User: The target is a CopG family transcriptional regulator from the Terrabacteria group.

Target sequence: MAETEKLTINLSIMDLGQIDLLVEEGFYTNRTDMIRTAIRRELSRHDEVIKQSTVRLNMVMGVLVYTKDGLEKRLAKGEKLKIRVVGMLVIANDVPAELADATIESVVVLGSFRASKAVKEVLADRIK

Starting binder: GIKIKYPTVTVEGEELTFKAVYREKDGEELILVYMPGMTERQIRLGWRWVEENFDEFYAYLRSN

Modelled complex:
Amino acid sequence: MAETEKLTINLSIMDLGQIDLLVEEGFYTNRTDMIRTAIRRELSRHDEVIKQSTVRLNMVMGVLVYTKDGLEKRLAKGEKLKIRVVGMLVIANDVPAELADATIESVVVLGSFRASKAVKEVLADRIK
Amino acid sequence: GIKIKYPTVTVEGEELTFKAVYREKDGEELILVYMPGMTERQIRLGWRWVEENFDEFYAYLRSN
């Protein structure tokens, strides 16, 4: 399946000359490589601004809740969770430490983390 | 599913109305709390209320 579409643009002779020099010197494999790399870098520069604007426009405080049944579904799928939340994380009291250990890879909480002592202990080296 | 509710609570003499979205998907329950038009002080009060009253809030949001 094609994941790309063709784009036709005109660049100045000066820019093309500089691109060709970089290709000739081995910094990029071809013109397309240089151009796509530059576009990815420019889009990456704006990624943080987009995230900050979303947060400011929408005073979202999130709560994630995981119960025993919820984590058992995740375990059955073989998925480990990378948990990130601004607000509160709740791991319900019915979650045994062994289940949390098996299903949670990392935890970043800007706010409150509610869980049993046993769960907090098993996850201690994964909390940032 | 998704449930959207607009609870009003009183915190330190102020009435605060949240927009709360509850979603359950794939064993993960997500509650999003929006506090539109609130000051920083009101947001801190509202968040503290949610933390201190979470079990009641959670039960309310999950109800039909």

Expert: All structures and binding changes discussed here are computational predictions, not experimental observations.

User: The first variant combines G27R and Y34T. Binder loop residue G27 grazes target V65, Y66, G70 and K73, while strand residue Y34 rests on target N58 and V60. What happens?

Expert: It is predicted to bind far worse, and no reliable complex emerges. Losing glycine's flexibility or tyrosine's packing could be responsible, but their effects cannot be separated. The starting design remains the parent.

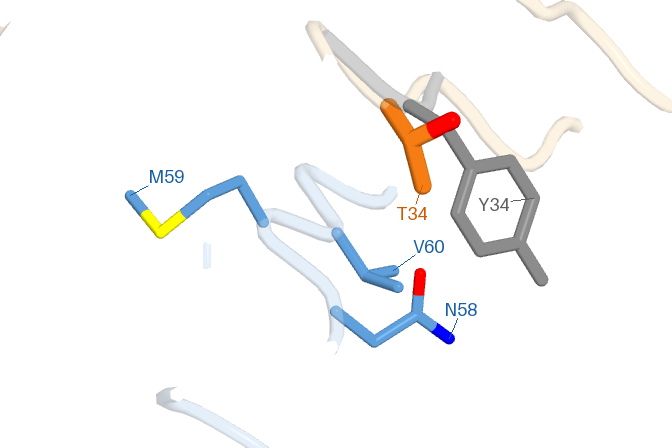
Y34T overlaid on the parent's pose near target N58, M59 and V60, with the old side chain gray, the new one orange and target residues blue. Only one of the repeated predictions is pictured each time, with dashes for its possible hydrogen bonds; only those that persist from model to model count as bonds in the text.

User: What about E28W? On the binder's strand, E28 lies against target L64 and Y66, hydrogen-bonds to Y66 and forms a salt bridge with R74.

Expert: Predicted affinity falls sharply, and the binder's placement becomes uncertain. Tryptophan probably cannot replace glutamate's polar interactions, and may be too bulky here.

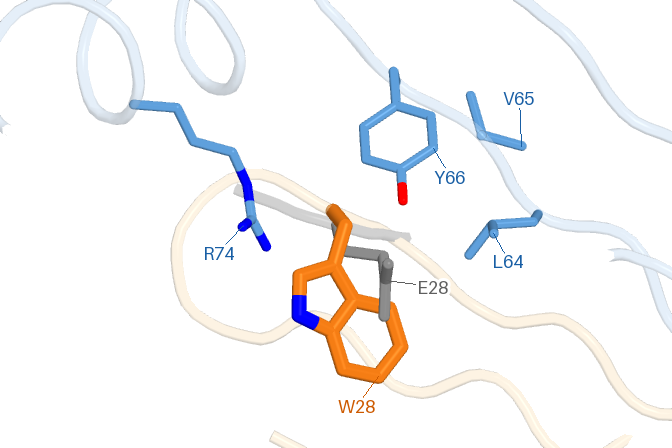
E28W beside target L64, V65, Y66 and R74.

User: And I31N? This strand isoleucine meets target V63 through both backbone hydrogen bonding and side-chain packing.

Expert: The variant is far inferior by the score, with no dependable pose. A polar amide likely suits the hydrophobic surface around target V63 poorly.

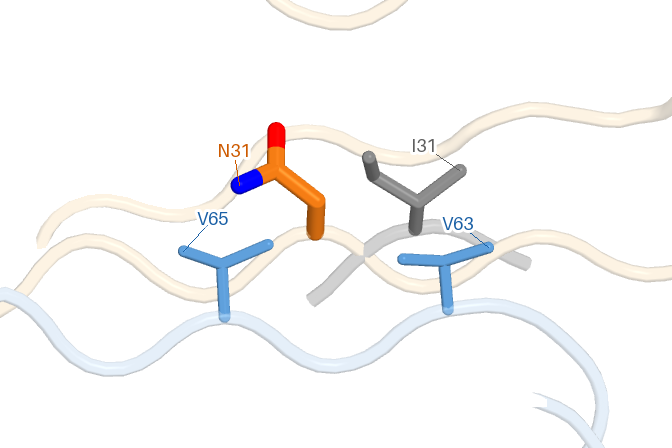
I31N with target V63 and V65.

User: Next come Y34I and E40L. Binder Y34 covers target N58 and V60, while E40, in the binder's helix, has no consistent partner.

Expert: Predicted affinity rises, and this becomes the parent. I34 still touches target V60, while L40 nestles against target Q52 and L57 and makes a backbone hydrogen bond with Q52. Binder M35 gains packing with target M59, and binder G37's backbone bonds to target R56 and N58. Leucine may anchor this end of the interface, though neither mutation is tested alone.

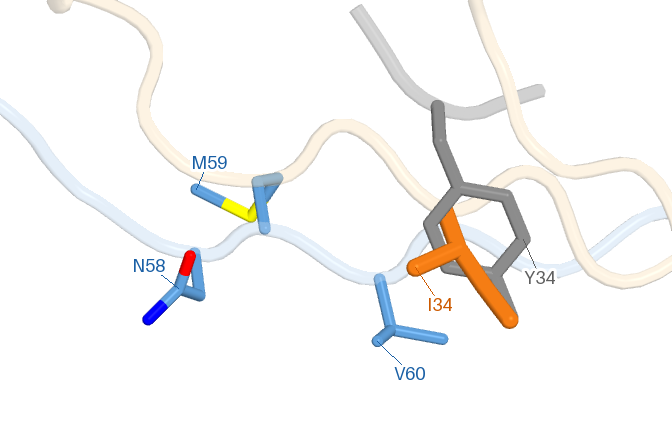
Y34I near target N58, M59 and V60.

User: How do Q42E and W47T fare in the helix? Q42 hydrogen-bonds to target R56, and W47 spans target M61, V63, G87 and M88.

Expert: Predicted affinity is about unchanged, so the parent stays. E42 forms a salt bridge with target R56, while T47 reaches only target M61. Binder E28, L32 and V50 pick up target R74, V60 and M61 respectively, and binder E51 loses its bond to target R114. The gains may offset the losses.

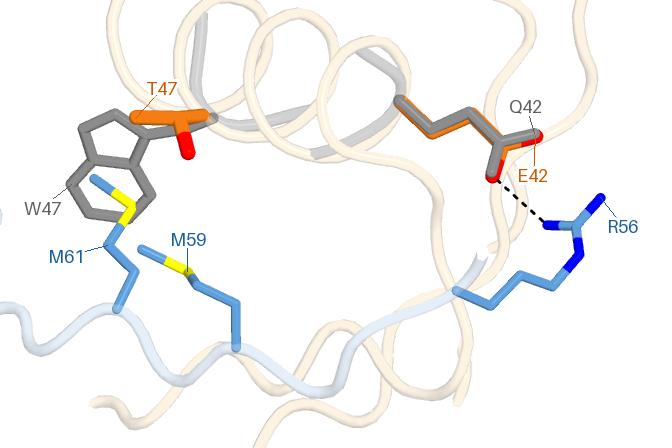
W47T and Q42E with target R56, M59 and M61, the parent overlaid on the new pose.

User: What does E28L do? In this parent, E28 contacts target L64 and Y66, with a hydrogen bond to the latter.

Expert: It is expected to reduce affinity. Leucine retains only the packing against target Y66, and a new salt bridge from binder D55 to target R114 apparently does not compensate. Together with E28W, this suggests the position needs glutamate's hydrogen bonding.

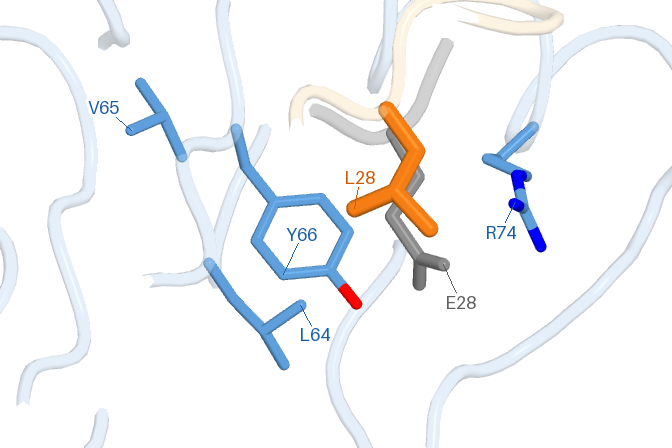
E28L alongside target L64, V65, Y66 and R74.

User: And D26T? This loop aspartate has a salt bridge with target K77 and a backbone hydrogen bond with target R74.

Expert: The variant is predicted to bind worse. Threonine loses both interactions and merely brushes R74. This basic patch of target helix probably prefers a negative partner.

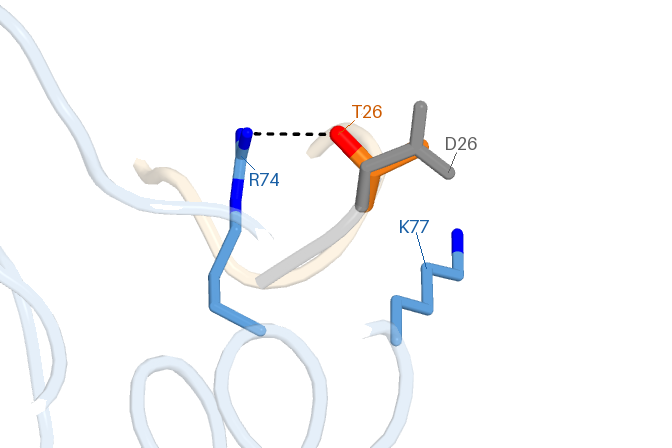
D26T with target R74 and K77.

User: What of I31T, at the strand isoleucine that bonds to and leans on target V63?

Expert: It is inferior by the score. The backbone bond survives, but the packing goes, and binder F54 loses target V65. Threonine keeps isoleucine's strand-friendly branching, which may explain why it costs less than asparagine, yet both results point to a need for hydrophobic bulk.

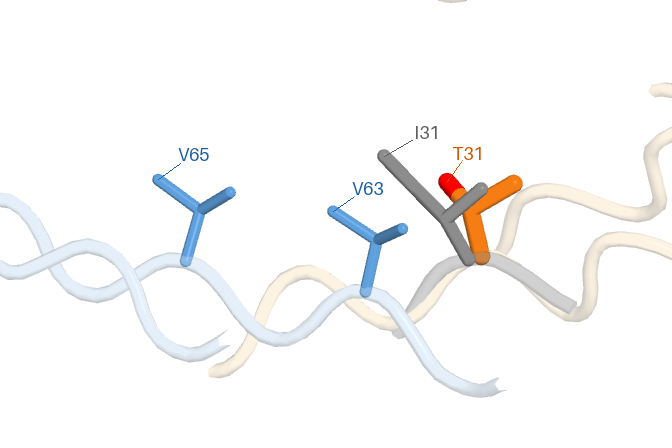
I31T beside target V63 and V65.

User: M38F changes a strand residue whose backbone pairs with target L57. What follows?

Expert: This is expected to enhance affinity, and F38 is carried forward. The backbone pairing is the same and nothing new appears, so the contacts do not explain the gain.

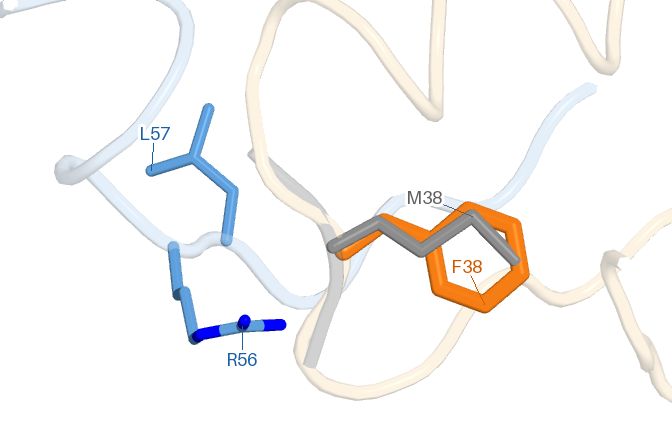
M38F near target R56 and L57.

User: How about L32M with F54Y? Strand residue L32 skims target V60, M61 and G62, while helix residue F54 sits against target V63, V65, M88 and V90.

Expert: Predicted affinity falls steeply. M32 only grazes target M61, and Y54 keeps target M88 and V90 but trades V63 and V65 for R114. Binder D26 also loses target R74 and K77, and binder L30 loses target L64. The added hydroxyl may be unwelcome in a hydrophobic patch, although L32M could contribute.

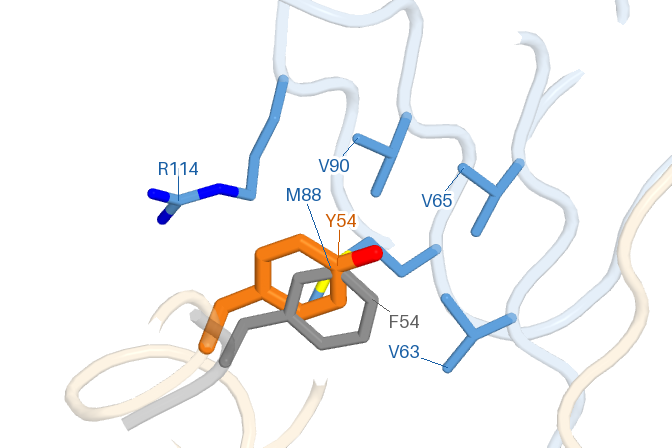
F54Y among target V63, V65, M88, V90 and R114.

User: And V33L with I34L? On the strand, V33 pairs with the backbone of target M61, and I34 touches target V60.

Expert: The pair is predicted to bind much worse. Both contacts persist, so they offer no explanation. One possibility is that leucine supports a strand less well than valine and isoleucine, which branch close to the backbone.

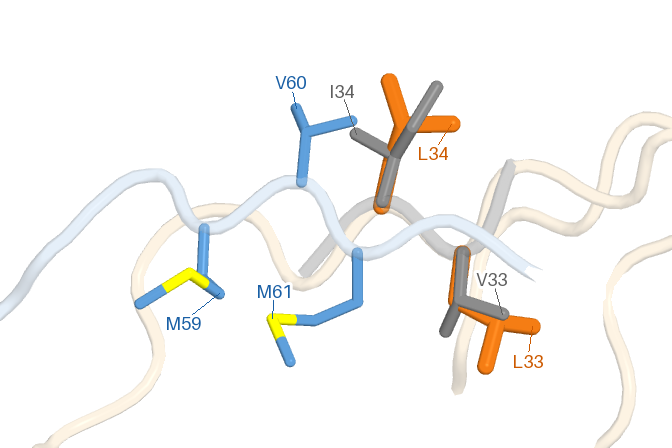
V33L and I34L with target M59, V60 and M61.

User: What happens with V50I, at a helix position in only faint contact with target M88?

Expert: Predicted affinity falls. Isoleucine still hardly reaches M88, while binder E51 gains contact with it and binder M35 loses target M59. The extra bulk may nudge neighboring side chains out of place.

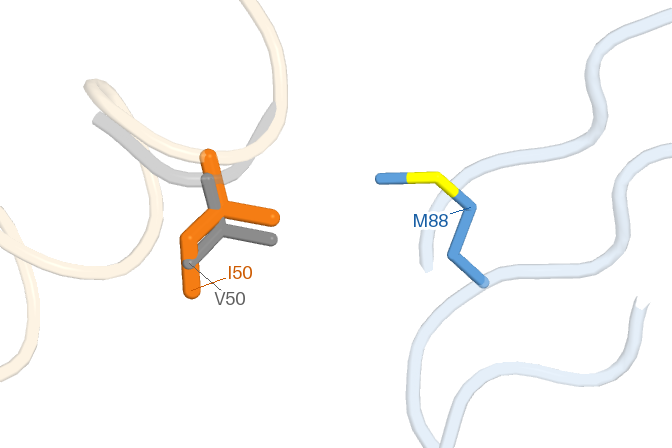
V50I beside target M88.

User: Now M35I with F54W. Strand residue M35 has backbone bonding and packing with target M59, and F54 covers target V63, V65, M88 and V90.

Expert: By the score, this variant is far inferior. I35 keeps the backbone bond but shifts its packing to target M61, while W54 retains its partners and adds target R114. Binder I31 and I34 lose their packing on target V63 and V60 respectively, despite gains nearby. Either mutation might distort the strand's fit.

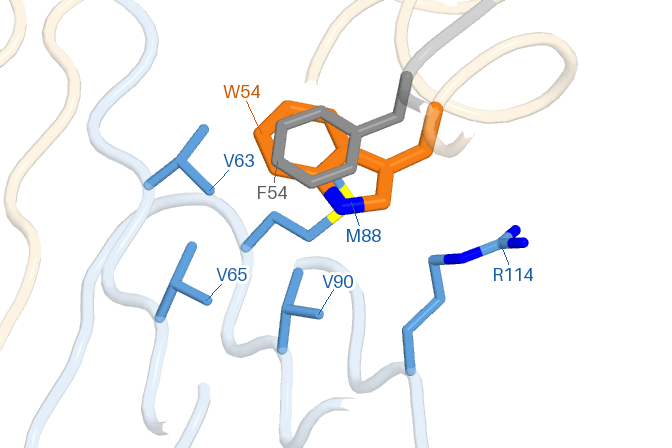
F54W among target V63, V65, M88, V90 and R114.

User: What about P36E? This strand proline lightly brushes target L57 and N58.

Expert: The variant is predicted to bind better and becomes the parent. E36 touches those residues just as lightly, while binder L32 now settles on target V60. Direct contacts explain little, but removing proline's backbone constraint may let the strand sit better.

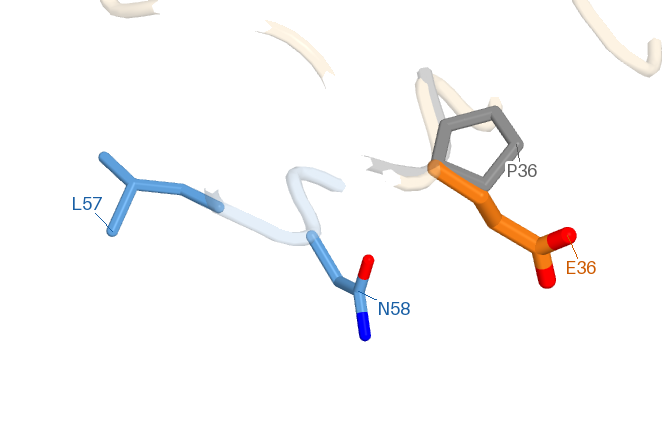
P36E near target L57 and N58.

User: And Y58R, where the helix tyrosine rests on target V65?

Expert: It is about level by the score, and the parent is kept. R58 only skims target V65 and T67. Binder G27 gains hydrogen bonding to target T67, and binder E28 trades packing on target L64 for a salt bridge with R74. Binder D26 loses target R74 and K77, so these shifts may cancel out.

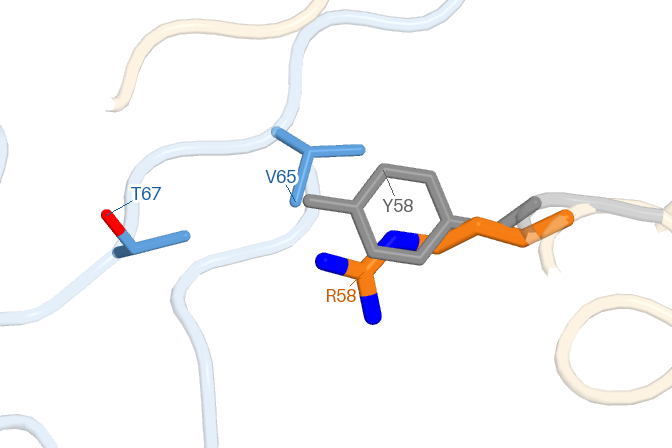
Y58R with target V65 and T67.

User: What does E36D do, given that E36 has only glancing contact with target L57 and N58?

Expert: It is expected to reduce affinity greatly, and no trustworthy pose results. Such light contacts do not account for this. Aspartate keeps the charge, but its shorter side chain may favor a local backbone shape that neither glutamate nor proline does.

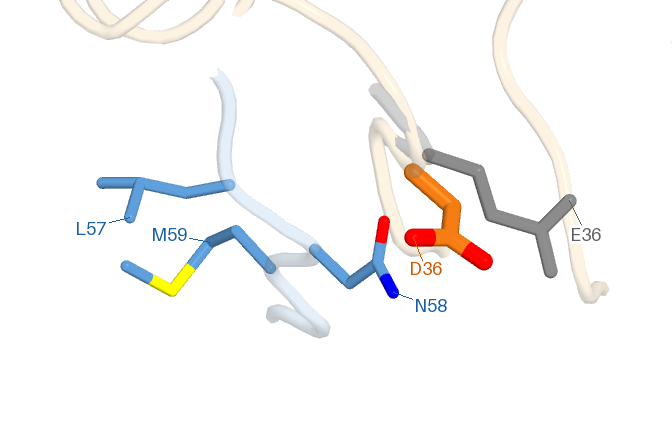
E36D overlaid on the parent's pose near target L57, N58 and M59.

User: Which design is best overall?

Expert: The one carrying Y34I, P36E, M38F and E40L. It is predicted to bind far better than the start, with a confidently modelled interface.

Final binder: GIKIKYPTVTVEGEELTFKAVYREKDGEELILVIMEGFTLRQIRLGWRWVEENFDEFYAYLRSN

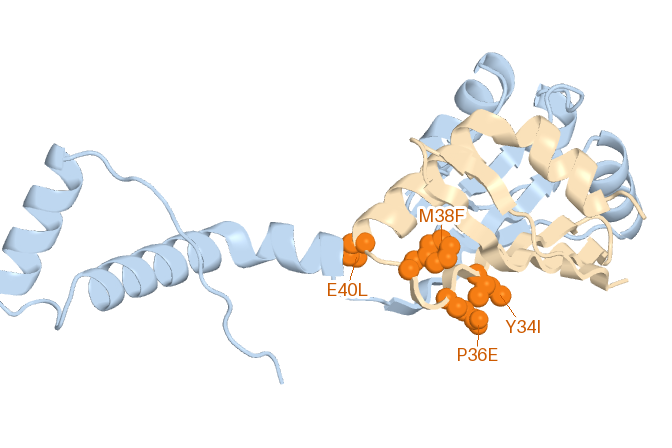
The whole final complex, with the target pale blue, the binder pale orange and side chains that differ from the start as orange spheres.

User: What does this target want from a binder?

Expert: The predictions favor a strand that pairs with the target's own, joining the backbones of binder E29, I31, V33, M35 and F38 to target V65, V63, M61, M59 and L57. Along the binder strand, they favor hydrophobic isoleucine at 31, glutamate at 36, phenylalanine at 38 and probably valine and isoleucine at 33 and 34.

The binder's helix adds hydrophobic cover, with L40 against target Q52 and L57, and F54 against target V63, V65, M88 and V90. Binder Y58 appears replaceable, as does W47 when changed alongside Q42E. At the edge, acidic binder residues D26 and E28 suit target K77 and Y66 respectively.

The predictions disfavor polar residues at binder position 31, loss of the acids at 26 or 28, aspartate at 36 and isoleucine at 50. Larger aromatics at 54 also look risky, though that evidence comes only from paired mutations.